The target is a protein from Enterococcus that contains a LexA repressor DNA-binding domain, and the sequence shown may be just one domain of it. The site is largely helical, mixing hydrophobic side chains with polar and charged ones.

Target sequence: MKTANRILLCIFNYRQEHDYSPAVREICGIVGLSSSSTVHKYMNRLREQKLINYVDGKSRTTTITAKGHKLVHELLNQHKKLSL

The binder is a nanobody, numbered sequentially along its chain.

Starting sequence: QVQLQESGGGLVQAGGSLRLSCAASGSIRKQRFNGWYRQAPGKQRELVAHSFGNFEAEYADSVKGRFTISRDNAKNTVYLQMNSLKPEDTAVYYCNALLLNLRGGFEDYWGQGTQVTVSS

Structure prediction before any mutation:
């Protein structure tokens, strides 16, 4: 699975479990990336694709757009088809 | 480790109703990605219903309007309400929980199954 999609799913799952968004350092630990700059690079890509939004310089501001939720739903459905 | 335990299966006459339950224990906490599957003898396991968090529940065409998936988050329990049962609904029913692992991949967890038998 693409690393950017793994990060998107991480944000989605974290927000489902908590009433707030993950910090970048938490994303690093969850997805197994060694640096926050790498996570920022992928998050920038996700934002450019209109899949997430966040406020630069502010922690825990990441939200998932309608387009982002559609991709999450597609990734979950694709997994279910393969597991049958 | 996640453990799923189904209950509520049994023998019922056609037209009747059953409610299956799936209680989750172990590492699973606020799991929102749940499904029900069934397998009749000699057939492949098929999707019956699934619920992915806040997305609208999806159903197999053969059960739409008769079956409803629901969840009680306080009890960490998923239900399948089965109404207007038909003999062709006879199968072993399995609940499923989908977890996102630490690497962003997927892990499926399955219950042991509960038999539903619908007599005509």
């Amino acid at each position: 699975m693409k690393t950017a999609n793994r990060i998107l799913l991480c944000i989605f799952n974290y927000r489902q479990e908590h009433d707030y968004s993950p910090a970048v350092r938490e994303i690093c630990g969850i997805v197994g990336l060694s640096s926050s700059s790498t996570v920022h690079k992928y998050m920038n890509r996700l934002r450019e694709q209109k899949l997430i939004n966040y406020v630069d310089g502010k922690s825990r501001t990441t939200t998932i757009t309608a387009k982002g939720h559609k991709l999450v739903h597609e990734l979950l459905n694709q997994h279910k088809k393969l597991s049958l | 480790q996640v453990q799923l335990q189904e209950s509520g299966g049994g023998l019922v006459q056609a037209g009747g109703s059953l409610r299956l339950s799936c209680a989750a224990s172990g590492s699973i906490r606020k799991q929102r990605f749940n499904g029900w599957y069934r397998q009749a003898p000699g057939k492949q396991r098929e999707l019956v219903a699934h619920s992915f968090g806040n997305f609208e529940a999806e159903y197999a065409d053969s059960v739409k309007g008769r079956f409803t998936i629901s969840r009680d988050n306080a009890k960490n329990t998923v239900y399948l309400q089965m109404n207007s049962l038909k003999p062709e609904d006879t199968a072993v029913y399995y609940c499923n929980a989908l977890l996102l692992n630490l690497r962003g991949g997927f892990e499926d967890y399955w219950g042991q199954g509960t038999q539903v038998t619908v007599s005509s």

All structures and changes in binding here are computed, not measured. Each step mutates the baseline, the best design so far.

## Step 1: R32→Y and F33→G

In the binder's CDR1, R32 grazes target Q16, while F33 rests against target F12 and L76. Assuming the binder acquires R32→Y and F33→G, the complex is predicted to be about as stable as before. The variant cannot be placed reliably on the target, so this says little about either position. The baseline stays.

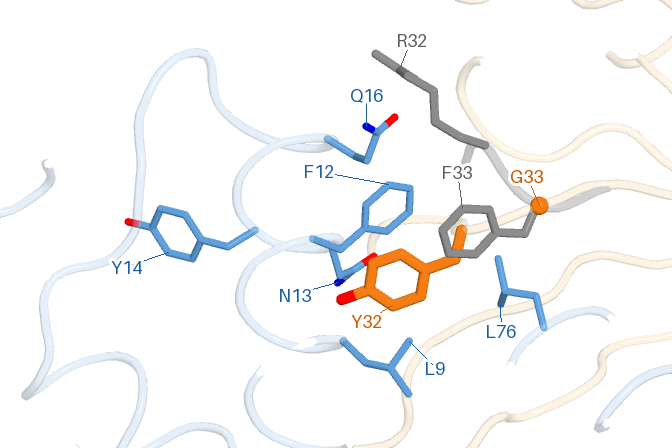
R32→Y and F33→G are laid onto the earlier pose near target F12, Q16 and L76, with old side chains gray, new ones orange and target residues blue. Here and below, any dashes link polar atoms that lie close in one sampled model; some don't hold up in repeat predictions, and the text doesn't count them.

## Step 2: F55→H and G104→S

Binder F55, in CDR2, lies against target F12, H69 and H73; G104, in CDR3, skims target M1 and R6. For the F55→H, G104→S variant, the modelled interface binds much the same. Neither new residue keeps a lasting contact, but hydrogen bonds elsewhere, including binder E56 to target H73, may compensate. Both mutations are dropped.

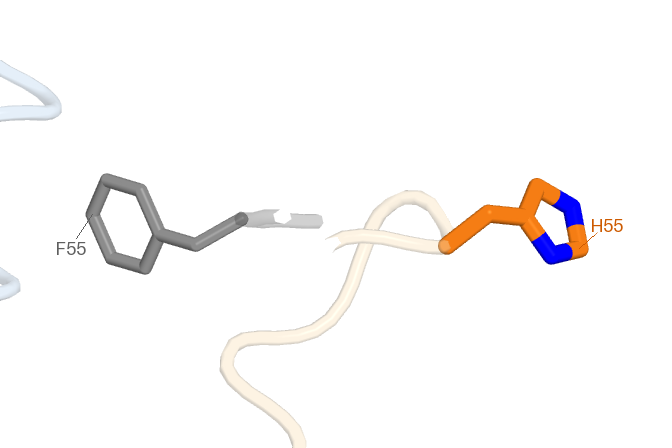
F55→H is shown with the old binder laid onto the new pose and no target residue close enough to draw.

## Step 3: R29→F and L102→R

Binder R29, in CDR1, forms a salt bridge with target E17, and L102, in CDR3, brushes target I30 and V31. Checked in silico, R29→F with L102→R looks like a wash. The salt bridge goes, perhaps offset by new hydrogen bonds, including a backbone one between binder R102 and target R6. The baseline is unchanged.

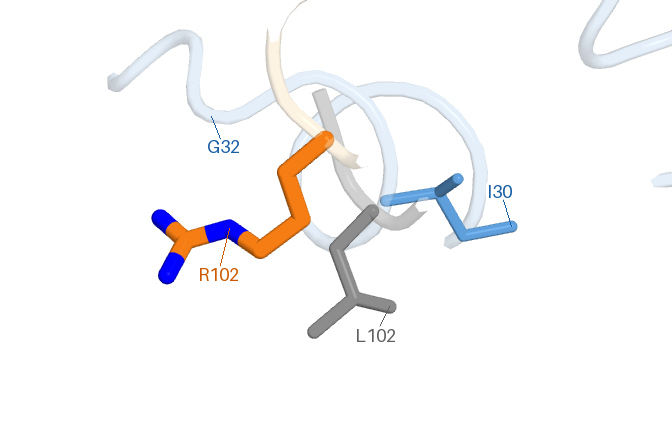
L102→R is shown near target I30 and G32.

## Step 4: F52→L

The CDR2 residue F52 sits against target H73, L76, N77 and K80. Engineered into the baseline, F52→L is predicted to tighten binding. Leucine keeps only L76 and K80, while binder L102 and R103 gain hydrogen bonds to target R6 and the G29 backbone. A smaller hydrophobic side chain may let the binder settle more comfortably. This becomes the baseline.

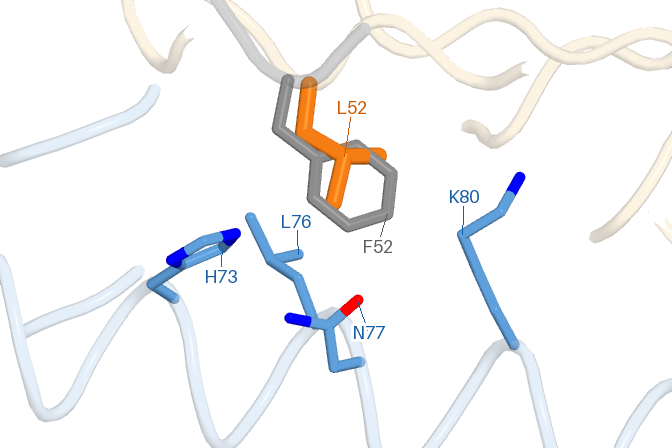
F52→L is shown with target H73, L76, N77 and K80.

## Step 5: E56→L, G104→L and F106→Y

Binder E56 (CDR2) and G104 (CDR3) have no lasting contacts, while F106 (CDR3) meets target M1, L9 and H79. The computed verdict on E56→L, G104→L and F106→Y: probably a better binder.

The pose shifts. L56 now lies against target K70 and H73, L104 against R6, C10 and I30, and Y106 against L76 and H79. Binder F33 leaves target F12 and gains H73 and N77. The leucines plausibly bury more nonpolar surface, though no mutation can be credited alone. All three carry forward.

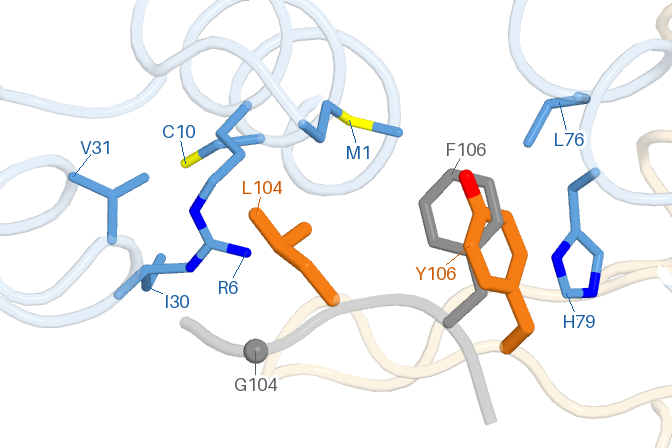
F106→Y and G104→L are shown with target R6, C10, I30, L76 and H79.

## Step 6: L104→M

Binder L104 covers target R6, C10 and I30. Assuming the binder acquires L104→M, the modelled complex is about as stable as before. Methionine keeps those neighbours and adds L9, suggesting that either hydrophobic side chain suits the patch. Leucine stays.

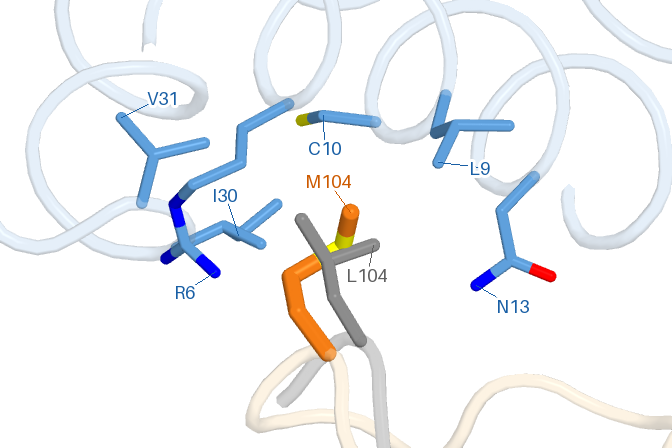
L104→M is shown with target R6, L9, C10 and I30.

## Step 7: L102→S

Binder L102 only brushes target I30. For the L102→S variant, the interface is predicted to bind better. Serine brushes I30 just as lightly, so the contacts do not explain the gain. S102 joins the baseline.

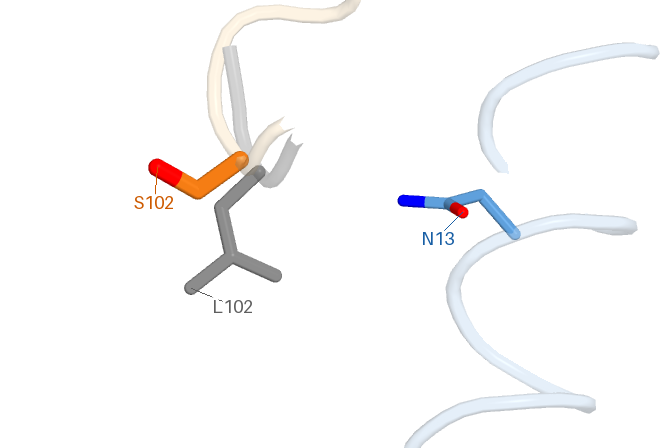
L102→S is shown near target N13.

## Step 8: S102→Q

Binder S102 sits at the interface's edge, near target I30. Checked in silico, S102→Q looks like an even trade. The longer polar side chain makes the same glancing contact and apparently finds no new partner. Serine remains.

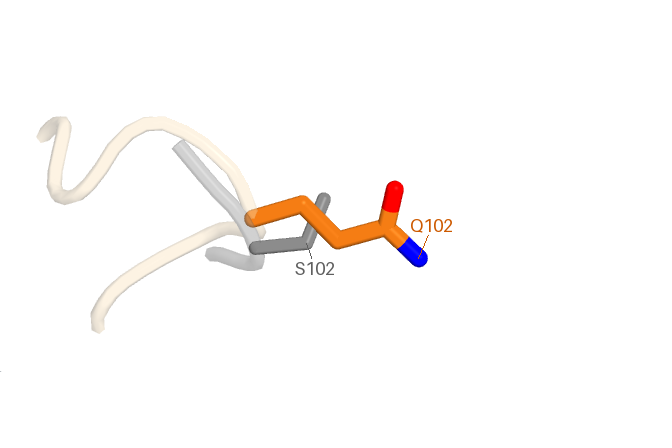
S102→Q is shown with no target residue close enough to draw.

## Step 9: L100→Y

In CDR3, L100 nestles against target L9, N13 and L76, with a backbone hydrogen bond to N13. Engineered into the baseline, L100→Y loosens predicted binding sharply. Tyrosine keeps only a packing contact with N13, and although binder Y106 gains a hydrogen bond there, L104 loses target R6, C10 and I30. The ring is probably too bulky and displaces the loop. Leucine is kept.

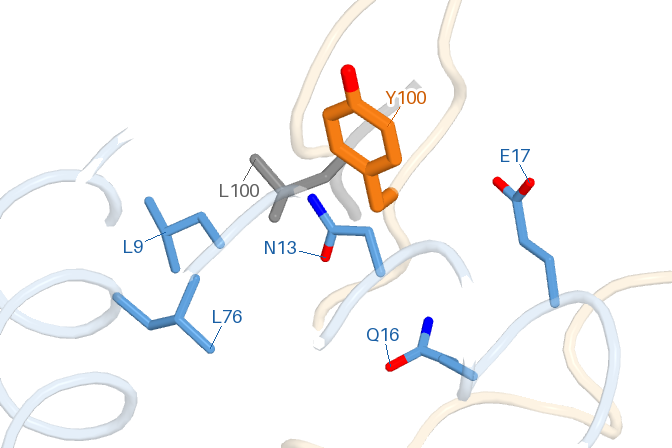
L100→Y is shown with target L9, N13 and L76.

## Step 10: R103→K and D108→G

In CDR3, R103 grazes target R6, and D108 forms a salt bridge with target K80. The computed verdict on R103→K with D108→G: probably a much worse binder. Neither replacement holds a contact, and binder L100 loses its backbone hydrogen bond to target N13. The lost charge pair or glycine's flexibility could contribute, but the two mutations cannot be separated. Both are discarded.

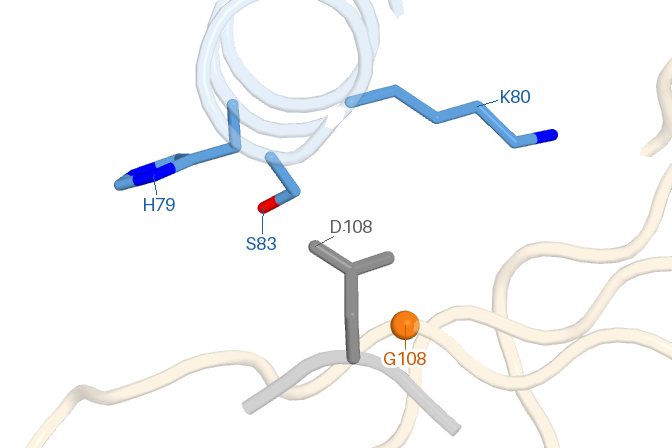
D108→G is shown with target H79, K80 and S83.

## Step 11: F33→Y

Binder F33 now spans target H73, L76, N77 and K80. Assuming the binder acquires F33→Y, the complex is expected to be about as stable as before. Tyrosine keeps H73 and L76, while framework Y37 loses target K80. The added hydroxyl seems to offer nothing, and phenylalanine stays.

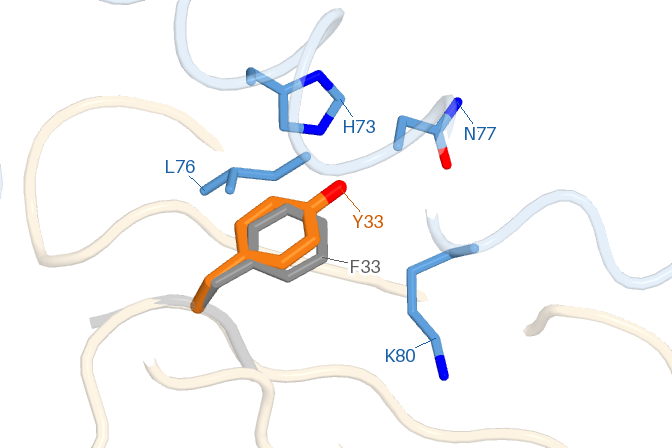
F33→Y is shown with target H73, L76, N77 and K80.

## Step 12: R32→V and L99→R

Binder R32 touches target F12 and hydrogen-bonds to Q16; L99, in CDR3, has no lasting contact. For the R32→V, L99→R variant, the modelled interface binds better.

V32 tucks against target F12, N13 and L76, while R99 stays unengaged. Binder R29 and K30 gain salt bridges to target D19 and E17, respectively, though L100 loses its backbone hydrogen bond. A compact nonpolar residue may seat CDR1 closer to this acidic edge, but R99 could also matter indirectly. Both enter the baseline.

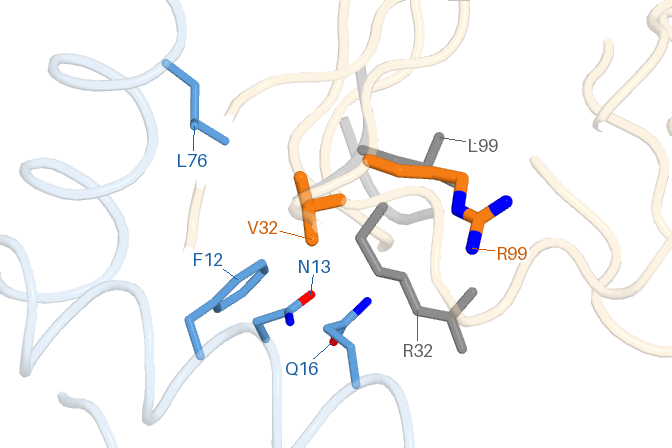
R32→V and L99→R are shown with target F12, N13, Q16 and L76.

## Step 13: Y106→S

Binder Y106 leans on target L76 and H79. Checked in silico, Y106→S looks like a downgrade. Serine hydrogen-bonds to H79 but misses L76, and binder L98 loses both while gaining K80. A hydrogen bond apparently cannot replace the ring's broad surface. Tyrosine stays.

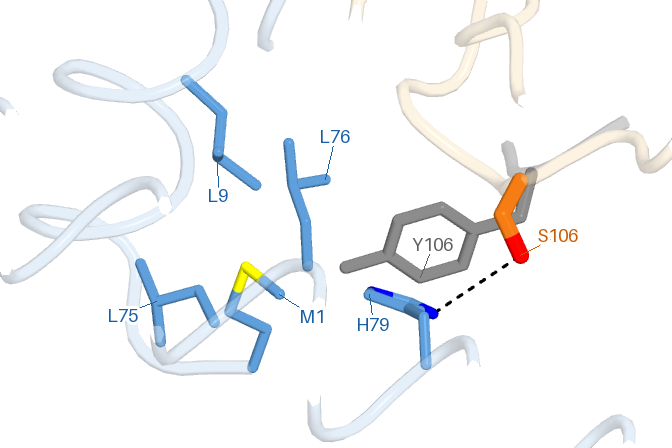
Y106→S is shown with target L75, L76 and H79.

## Step 14: Y106→D

The baseline again offers Y106 against target L76 and H79. Engineered into it, Y106→D is predicted to loosen binding greatly. Aspartate holds no contact, and the binder adopts a different pose. Beyond removing the ring, it likely puts a charge where burial is costly. The mutation is dropped.

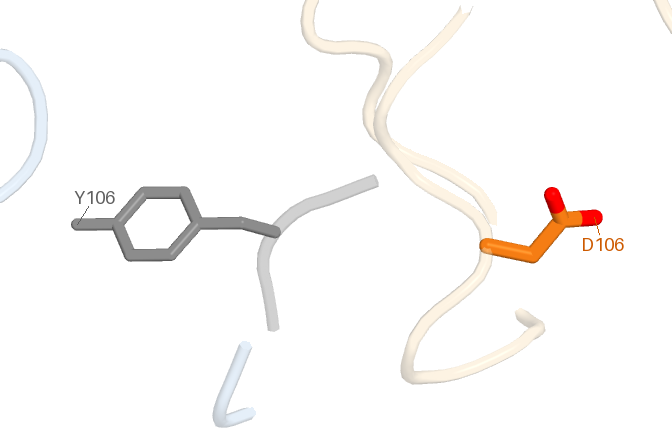
Y106→D is shown with the old binder laid onto the new pose and no target residue close enough to draw.

## Step 15: S102→T

Binder S102 makes only slight contact with target I30. The computed verdict on S102→T: probably a neutral change. Threonine's extra methyl adds no contact, as might be expected at a peripheral position. Serine is retained.

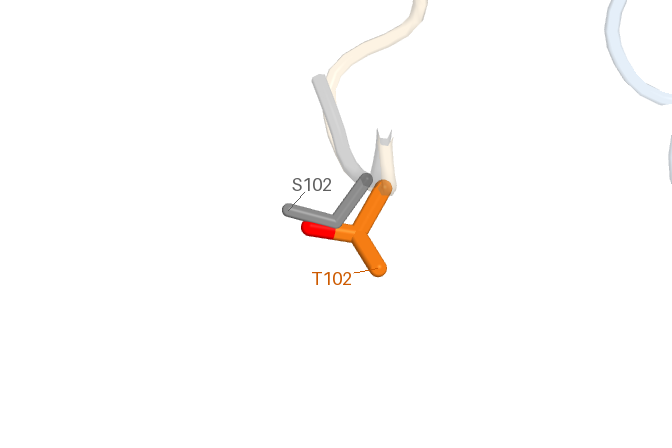
S102→T is shown with no target residue close enough to draw.

## Step 16: F33→L

Binder F33 lies across target H73, L76, N77 and K80. Assuming the binder acquires F33→L, the predicted complex is about as stable as before. Leucine keeps L76 and K80. Like tyrosine, it still covers L76, which may matter more than aromaticity. The baseline stands.

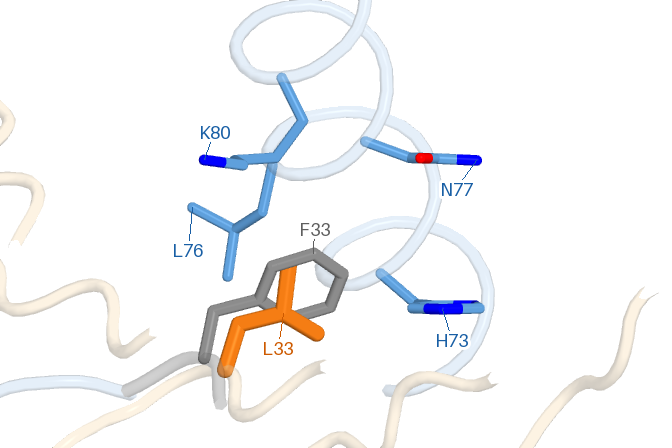
F33→L is shown with target H73, L76, N77 and K80.

## Step 17: G53→S

In CDR2, G53 skims target Q16. For the G53→S variant, the modelled interface binds much the same. Serine gains a hydrogen bond to Q16, which may merely replace one with water. Glycine stays.

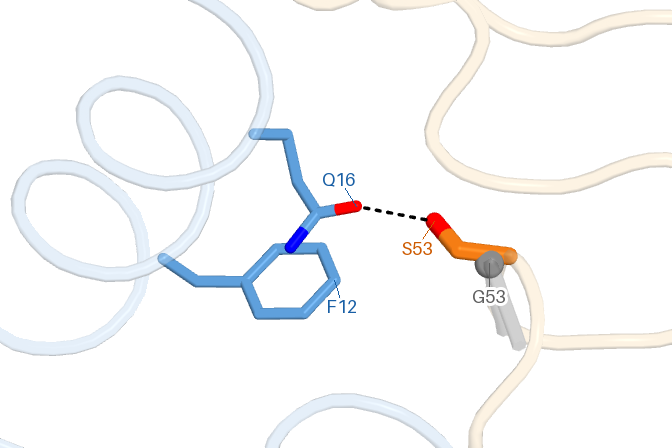
G53→S is shown with target F12 and Q16.

## Step 18: D108→T

Binder D108 hydrogen-bonds to target H79 and forms a salt bridge with K80. Checked in silico, D108→T looks like a wash. Threonine only grazes K80, S83 and L84, but binder Y37 gains a hydrogen bond to K80. The salt bridge thus seems dispensable, and its loss alone is unlikely to explain step 10. Aspartate remains.

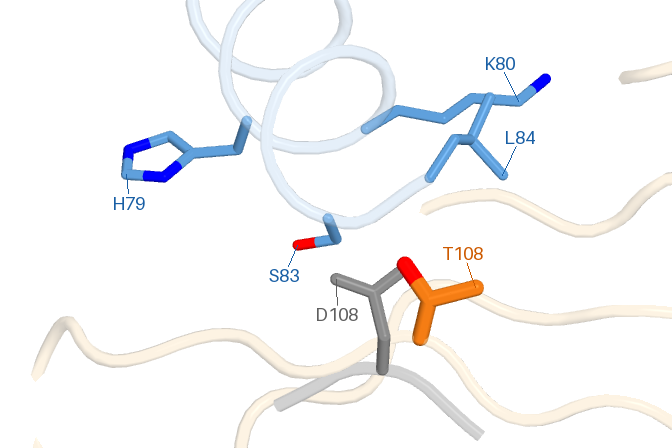
D108→T is shown with target H79, K80, S83 and L84.

## Step 19: L52→Y

Binder L52 now fits among target F12, H69, V72 and H73. Engineered into the baseline, L52→Y loosens predicted binding severely. Tyrosine hydrogen-bonds to H73 and N77 and reaches L76, but leaves F12, H69 and V72. Binder F55 also loses F12, and L56 loses H69. Together with step 4, this suggests that an aromatic ring here disturbs the fit. Leucine is kept.

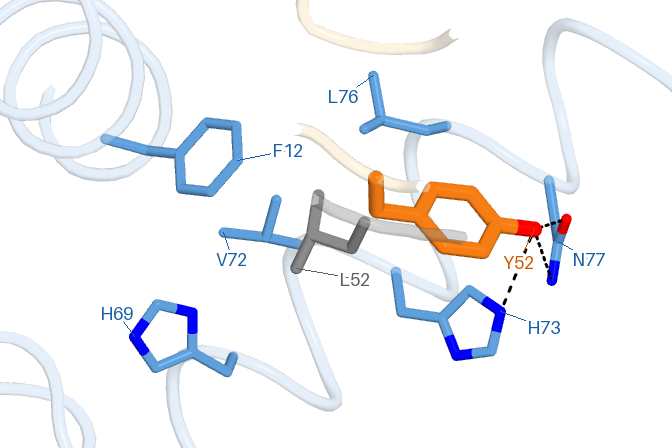
L52→Y is shown with target F12, H69, V72, H73, L76 and N77.

## What this target wants

The best design comes from step 12 and carries R32→V, F52→L, E56→L, L99→R, L102→S, G104→L and F106→Y. It is predicted to bind far better than the start, with moderate confidence in the modelled interface.

Final sequence: QVQLQESGGGLVQAGGSLRLSCAASGSIRKQVFNGWYRQAPGKQRELVAHSLGNFLAEYADSVKGRFTISRDNAKNTVYLQMNSLKPEDTAVYYCNALRLNSRLGYEDYWGQGTQVTVSS

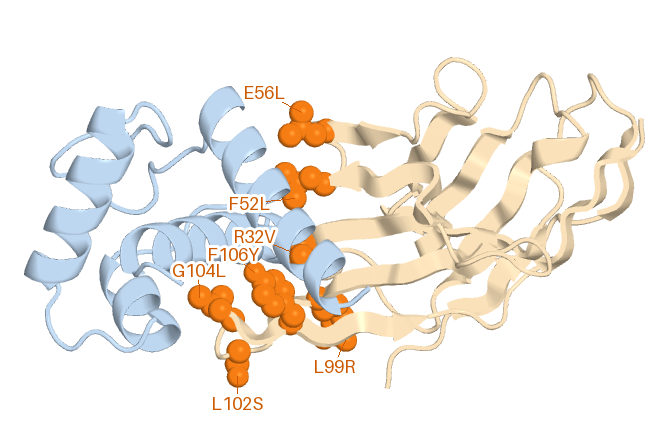
The final complex has the target in pale blue, the binder in pale orange and side chains that differ from the start as orange spheres.

The predictions favor well-fitted hydrophobic cover of the target's helices. The clearest preferences are binder leucine at 52, facing target F12, H69, V72 and H73; leucine at 100, beside target N13; and a ring such as tyrosine at 106, over target L76 and H79. Binder position 33 accepts phenylalanine, tyrosine or leucine against target L76, and 104 accepts leucine or methionine against target R6, C10 and I30. Binder V32 and L56 extend this cover, though each arrives with other mutations.

At the rim, binder R29 and K30 complement target D19 and E17, position 102 takes serine, threonine or glutamine, and 108 takes aspartate or threonine. The predictions disfavor aromatics at 52, tyrosine at 100, serine or especially aspartate at 106, and R103→K combined with D108→G. Above all, they argue against trading snug packing for extra hydrogen bonds.